# Fitting a minibinder to a four-helix bundle

An oily patch on a helix poses a chemical problem: a binder must shield it from water while accommodating the polar groups around it. The site here mixes aromatic, aliphatic and charged side chains, on a PA2169 family four-helix-bundle protein from Alteromonas.

Target sequence: MKKISALIKVLNGGIEFYQEGVEKIKEANLKALFGQMIEEKQEAVASLQGFAVAEQGHTETQNDFGVEIRSMYTKLLGNFTSDMAHTYIEQLEEVEDKVLQSIDDALEVKQPTRCATELRRIRTRMQQCHDQMKWFKTESEKRRLSPALSRTS

Starting minibinder, 91 residues: MSEPMRITPESLAALERAERLADEIERRGSDDPDDLYELFSVAFFAYKLAGLDDTDDLRAHIAELTASGVSPRDVILRIARALIARAKAAQ

This is the structural model for those sequences.
């Protein structure tokens, strides 16, 4: 097994980033969406830890450094906007792209059959996560344009 | 337990890249969000490679600049340069 620990780090970073988003945003429907993303990624991490032990001798509990950078950048952007929902959706959609790329990187390596099967299952779930976040990003962009075009301001 | 700080080829390369990006963005007057994210990313990467984790006084500085009406682009550029300077001082 190779690149399983790297994938888990991206998933762990994503979980923590979504958890921070839940604390920062106000919209109940988006909190529920972020909760779904957290649950999907926690299940994926749990299913991969046995392979991480085979790869490196221990479970993987650290976060991907690139995801941590993006989390810090999102906090910086928060100083310039009152629309925290848009800010988090936009940045977390980028994290979803990185999740899919990390799965694809792992699938490019010849893996044991059980590991490759699990990676393909997880990829299907993470593709759904990505598509949902992309939809909400698009909807968030529409709402920003609509308030900007308001006749009552 | 954090790893001991060391000068590495990676640390030096990250610092050099961050400085070049900051100089280019400033020279061109760019406010492209992708350029600003890349600058922050490389600057913060260099900062973390230098073994630094403390950003409390930078946060206070961000709040001061924002309250003074400094543009988001200029705040990001100044913060990136501060991260670079701290990483260099830690070398």
């Amino acid at each position: 097994m190779k690149k399983i620990s790297a994938l888990i780090k991206v998933l762990n970073g994503g979980i923590e980033f979504y958890q921070e988003g839940v604390e920062k945003i106000k919209e109940a429907n988006l909190k529920a969406l972020f909760g779904q993303m957290i649950e999907e990624k926690q299940e994926a991490v749990a299913s991969l830890q046995g392979f991480a032990v085979a790869e490196q001798g221990h479970t993987e509990t650290q976060n991907d450094f690139g995801v941590e950078i993006r989390s810090m950048y999102t906090k910086l952007l928060g100083n310039f906007t009152s629309d925290m929902a848009h800010t988090y959706i936009e940045q977390l959609e980028e994290v979803e792209d990185k999740v899919l790329q990390s799965i694809d990187d792992a699938l490019e390596v010849k893996q044991p059959t059980r590991c490759a099967t699990e990676l393909r299952r997880i990829r299907t779930r993470m593709q759904q996560c990505h598509d949902q976040m992309k939809w909400f990003k698009t909807e968030s962009e529409k709402r920003r344009l609509s308030p900007a075009l308001s006749r009552t301001s | 337990m954090s790893e001991p700080m060391r000068i590495t080829p990676e640390s030096l390369a990250a610092l050099e890249r961050a400085e070049r990006l900051a100089d280019e963005i400033e020279r061109r007057g760019s406010d492209d969000p992708d350029d600003l994210y890349e600058l922050f990313s490389v600057a913060f990467f260099a900062y973390k490679l230098a073994g630094l984790d403390d950003t409390d006084d930078l946060r206070a500085h961000i709040a001061e600049l924002t309250a003074s009406g400094v543009s988001p682009r200029d705040v990001i550029l100044r913060i990136a340069r501060a991260l670079i300077a701290r990483a260099k001082a830690a070398q």

All structures and outcomes come from prediction, so real binding may differ. Each round makes swaps in the binder and compares them with the baseline, the best design so far.

## Round 1: P72Q

What does glutamine do in place of proline in helix 4?

Result: The swap comes out ahead in the prediction and is kept. Like proline, glutamine rests against target Phe80, while binder Thr66 newly reaches target Asn79 and Phe80. Removing the rigid ring may let this end of the binder settle closer.

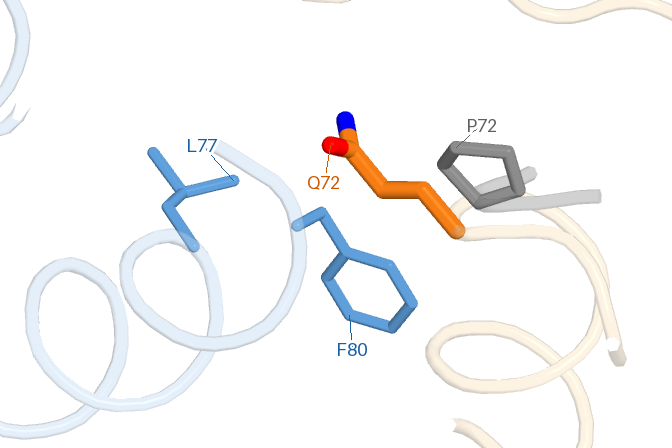
P72Q near target Leu77 and Phe80, with the old side chain gray, the new one orange and target residues blue. Only one of the repeated predictions is pictured each time, with dashes for its possible hydrogen bonds; the text goes by what most predictions agree on, which may be fewer bonds.

## Round 2: T66V

How does valine compare with threonine in helix 3?

Result: Predicted affinity rises, and Val66 joins the baseline. Both residues touch target Asn79 and Phe80. Valine has a similar shape but replaces a hydroxyl with a methyl, which probably suits the aromatic ring better.

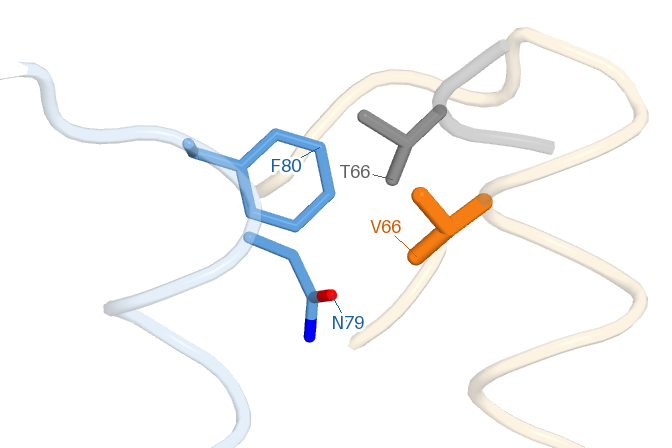
T66V beside target Asn79 and Phe80.

## Round 3: I76M

What follows when helix 4 trades isoleucine for methionine?

Result: The swap is predicted to be very damaging and is dropped. Binder Ile76 lies against target Tyr73 and Leu76, whereas the variant has no reliable placement. Methionine's longer chain may not fit here.

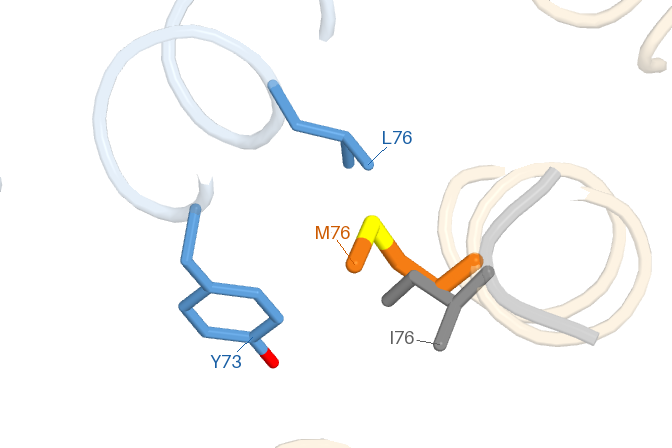
I76M overlaid on the earlier pose, with target Tyr73 and Leu76.

## Round 4: I62V

Does shortening this helix 3 side chain matter?

Result: The swap is predicted to be tolerated, with no clear gain, so Ile62 stays. Isoleucine touches target Leu76, while valine touches target Asn79 instead. Binder Tyr37 also loses its hydrogen bond to target Arg70, suggesting that this bond is dispensable.

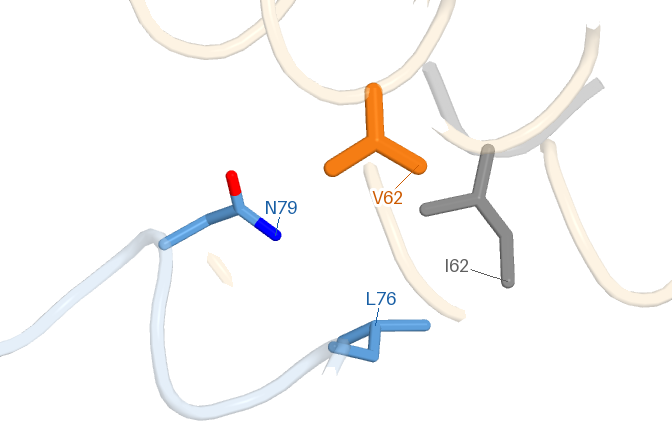
I62V with target Leu76 and Asn79.

## Round 5: F44L, K48I

How do two aliphatic replacements fare in helix 2?

Result: The pair scores far below the baseline and is discarded. Binder Phe44 spans target Phe65, Ile69 and Met72, but leucine reaches only Met72. Ile48 meets target Phe65 as lysine does. Binder Tyr37 loses its hydrogen bond, and binder Thr55 leaves target Met72. Thinner nonpolar coverage may explain the drop.

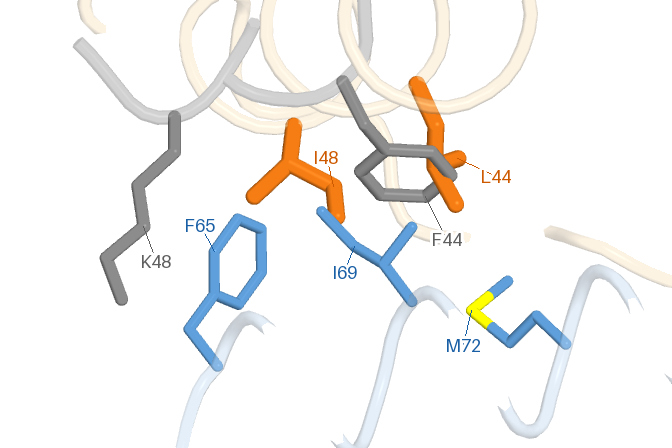
F44L and K48I with target Phe65, Ile69 and Met72.

## Round 6: Y37N, F44H

What happens with smaller, more polar residues in helix 2?

Result: Predicted affinity falls steeply, and neither swap is kept. In the baseline, binder Tyr37 leans on target Arg70 and Tyr73, and Phe44 covers target Phe65, Ile69 and Met72. The variant's position is uncertain, perhaps because both replacements offer less oily surface.

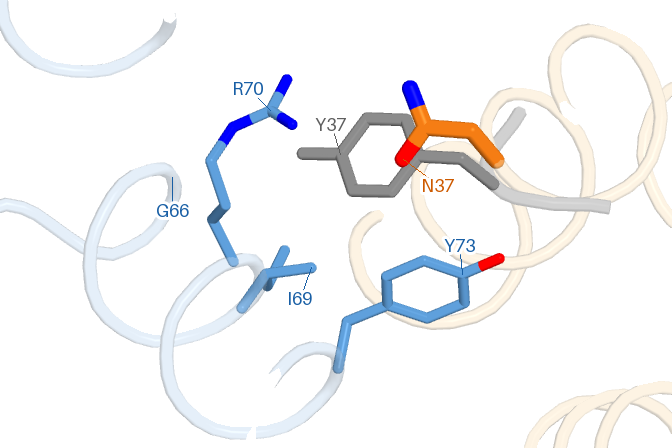
Y37N overlaid on the earlier pose, with target Gly66, Ile69, Arg70 and Tyr73.

## Round 7: K48Y, Q72P

What about tyrosine in helix 2, with proline back in helix 4?

Result: The pair comes out far behind in the prediction and is set aside. Binder Lys48 and Gln72 touch target Phe65 and Phe80 respectively, but the variant cannot be docked with confidence. Round 1 suggests proline contributes; tyrosine's share is unknown.

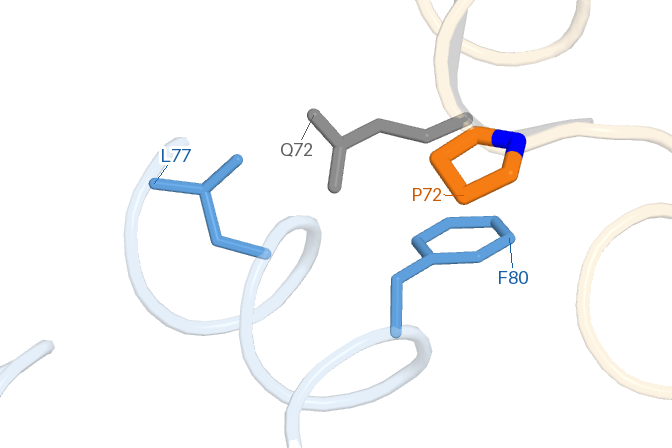
Q72P overlaid on the earlier pose, with target Leu77 and Phe80.

## Round 8: F44R, K48L, L58M, V66P

How does the binder take these changes across helices 2 and 3?

Result: The variant scores far below the baseline, which stands. The original residues cover the target from Phe65 through Met72 to Phe80, and no dependable arrangement replaces them. Arg44 would bring charge to an oily patch and Pro66 could distort helix 3, though neither is tested alone.

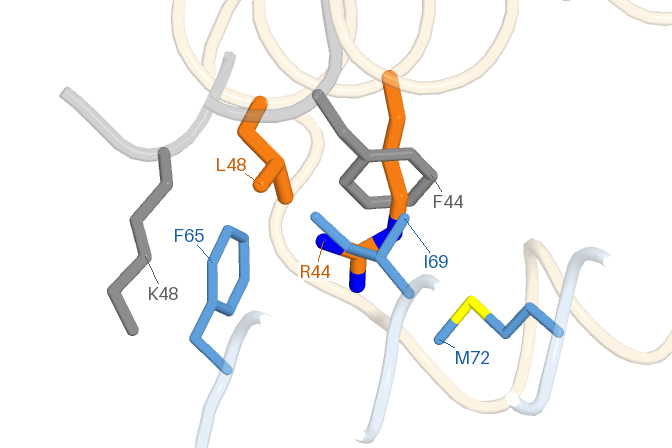
F44R and K48L with target Phe65, Ile69 and Met72.

## Round 9: Y37N, V75W

What comes of asparagine in helix 2 and tryptophan in helix 4?

Result: The combination is predicted to be severely damaging and is dropped, with no trustworthy complex to inspect. Binder Val75 nestles against target Leu76 and Phe80, where tryptophan may be too bulky. Losing Tyr37's ring beside target Arg70 and Tyr73 could also matter.

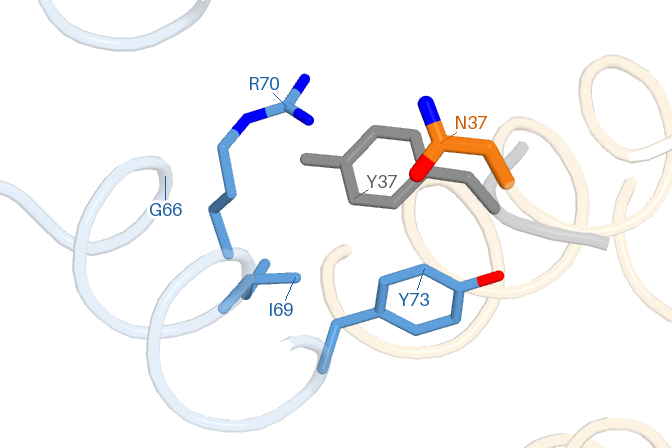
Y37N overlaid on the earlier pose, with target Gly66, Ile69, Arg70 and Tyr73.

## Round 10: F44I, A50S, R59M, I76T

What do these swaps across helices 2, 3 and 4 add up to?

Result: The set is predicted to be advantageous, and all four carry forward. Binder Arg59 sits near the like-charged target Lys75; methionine removes that charge and meets target Met72. Ile44 retains target Ile69 and Met72 but loses Phe65. Thr76 gives up target Tyr73 and only grazes Leu76, while binder Ile62 gains target Asn79. Position 50 makes no steady contact either way. Relieved repulsion is a plausible cause, but no swap is isolated.

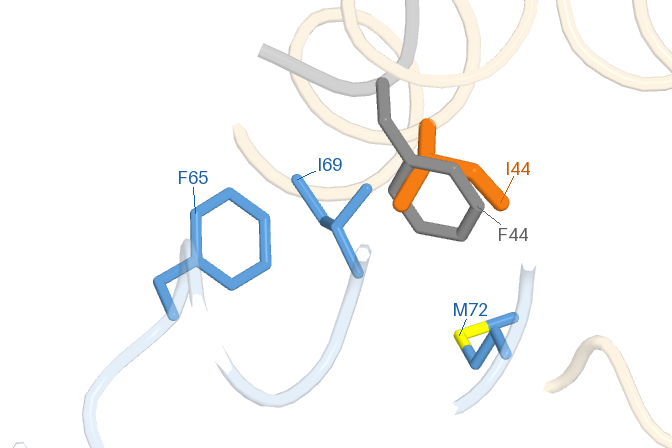
F44I with target Phe65, Ile69 and Met72.

## Round 11: T55I, V75D

How do isoleucine in a loop and aspartate in helix 4 fare?

Result: Predicted affinity falls sharply, so the baseline holds. Ile55 loses threonine's contact with target Met72. Asp75 still meets target Phe80, but burying a carboxylate there is probably costly. Binder Ile62 leaves target Leu76 and Asn79, although binder Ile79 picks up Leu76.

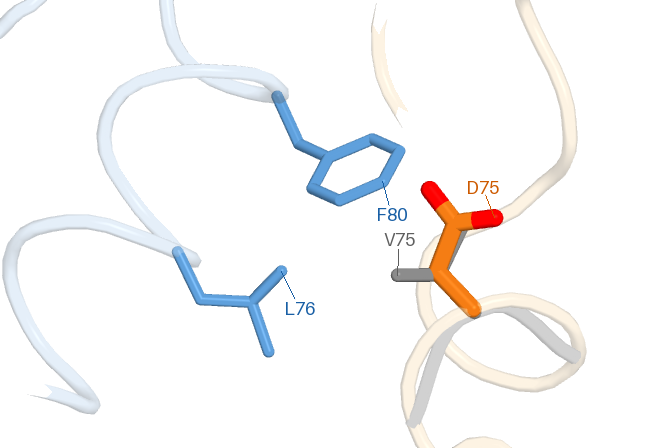
V75D with target Leu76 and Phe80.

## Round 12: F45R, K48R

What do two arginines do in helix 2?

Result: The pair scores above the baseline and replaces it. Binder Phe45 only brushes target Phe65, whereas Arg45 lies along Phe65 and Ile69. Arg48 keeps lysine's contact with Phe65 and adds a salt bridge to target Glu68. Binder Ile44 also reaches Phe65. Arginine may suit this edge because its stem covers nonpolar surface while its tip pairs with an acid or faces water.

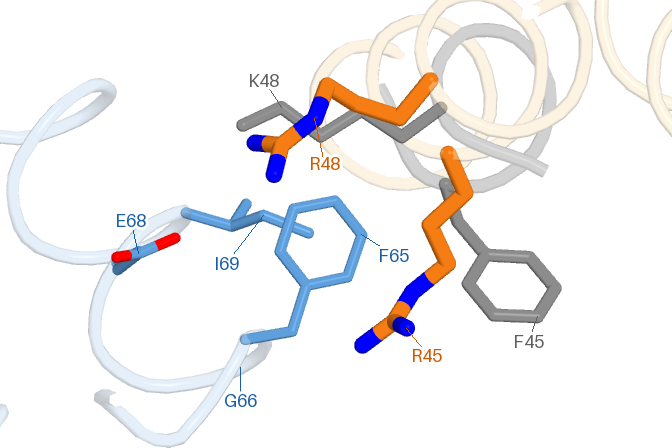
K48R and F45R with target Phe65, Gly66, Glu68 and Ile69.

## Round 13: Q72P

What does proline do on its own in the current helix 4?

Result: It comes out behind in the prediction, and Gln72 stays. Both residues touch target Phe80, so the contacts do not explain the difference, but the preference agrees with round 1.

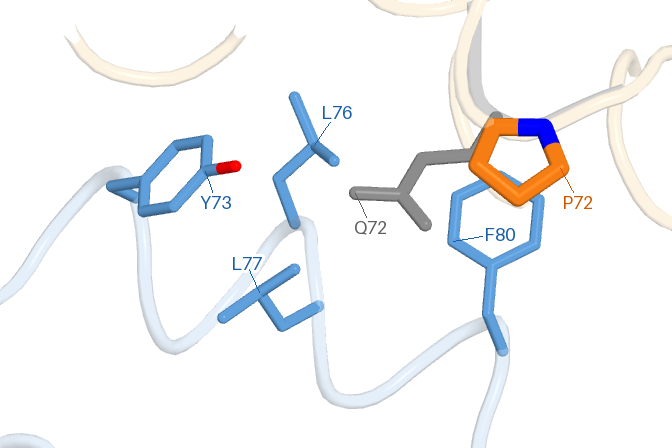
Q72P with target Tyr73, Leu76, Leu77 and Phe80.

## Round 14: F40Y, R45K, I62L, V75K

How do these replacements in helices 2, 3 and 4 combine?

Result: The variant scores far below the baseline and is discarded, its docking unresolved. Binder Phe40 sits among target Ile69, Met72, Tyr73 and Leu76, and Val75 against target Phe80, so a hydroxyl or charge may be unwelcome there. Changing Arg45 and Ile62, beside target Phe65 and Leu76 respectively, could contribute too.

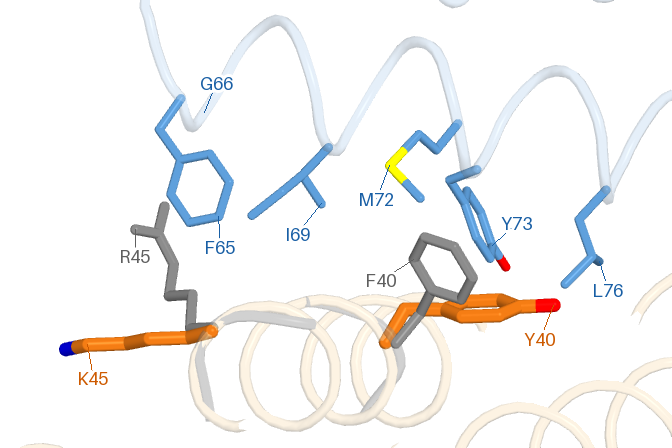
F40Y and R45K overlaid on the earlier pose, with target Phe65, Gly66, Ile69, Met72, Tyr73 and Leu76.

## Round 15: Y37E, F40L, R48Q, S71T

What follows from reworking helix 2 and a loop together?

Result: Predicted affinity is about level, and the baseline is retained. The binder shifts. Glu37 trades tyrosine's packing for a salt bridge to target Arg70 and a hydrogen bond to target Gln91, though it presses near the like-charged target Glu94. Leu40 keeps only target Tyr73. Gln48 exchanges the Glu68 bridge for hydrogen bonds to target Asp64 and Lys98. Thr71, like serine, skims target Phe80. Binder Tyr47 and Leu58 take over target Phe65 from Ile44 and Arg45. The new contacts may offset the lost packing.

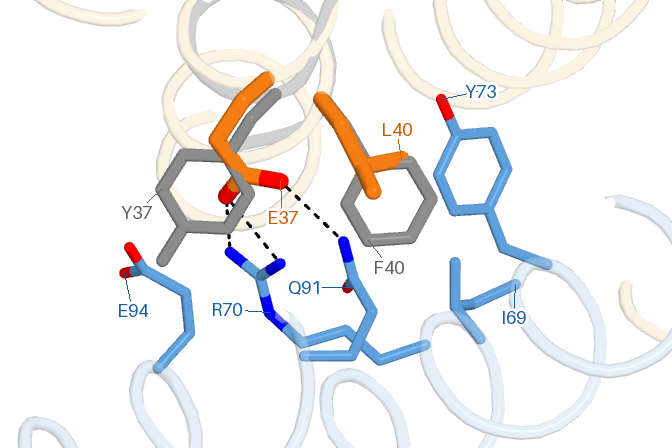
Y37E and F40L, with the old binder overlaid on the new pose, near target Ile69, Arg70, Tyr73, Gln91 and Glu94.

## Round 16: F40L, I44V, R45I, I62R

What about aliphatic replacements in helix 2 with arginine in helix 3?

Result: The set is predicted to be highly damaging and is dropped, yielding no credible binding geometry. Leu40, Val44 and Ile45 all shrink side chains that surround target Ile69, while Arg62 would put charge beside target Leu76. Either effect could be responsible.

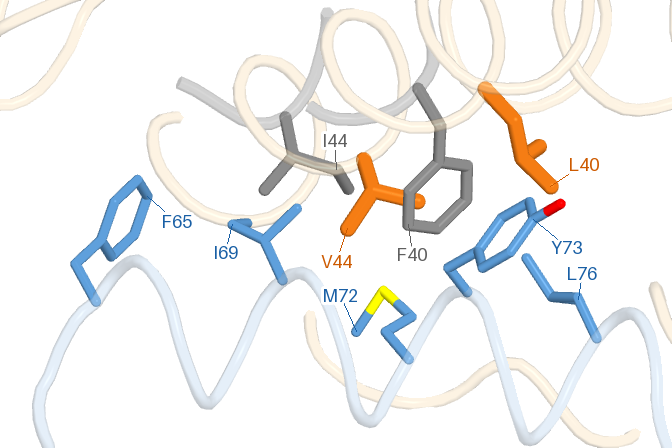
F40L and I44V with target Phe65, Ile69, Met72, Tyr73 and Leu76.

## The final design

The best design is that of round 12, combining the swaps from rounds 1, 2, 10 and 12. It comes out far ahead of the start in the prediction, with a confidently modelled interface.

Final sequence: MSEPMRITPESLAALERAERLADEIERRGSDDPDDLYELFSVAIRAYRLSGLDDTDDLMAHIAELVASGVSQRDVTLRIARALIARAKAAQ

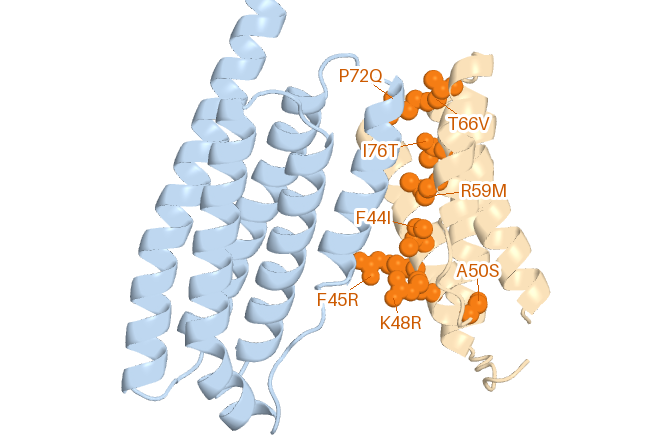
The final complex, with the target pale blue, the binder pale orange and side chains that differ from the start as orange spheres.

## What this target wants

The predictions favor nonpolar cover over target Phe65, Ile69, Met72, Tyr73 and Leu76. Binder Phe40 and Ile44 supply the center, flanked by Tyr37's ring, Thr55 and Ile62. Around target Phe80, they favor compact valines at binder positions 66 and 75, with glutamine at 72.

Charge appears to fit best at the rim, where binder Arg45 and Arg48 flank target Phe65 and Arg48 pairs with target Glu68. A neutral residue at binder position 59 may avoid repulsion from target Lys75.

Single swaps argue against proline at binder position 72 and methionine at 76. Combined swaps suggest, less firmly, avoiding charge at binder positions 44, 62 and 75, bulk at 75, and proline at 66.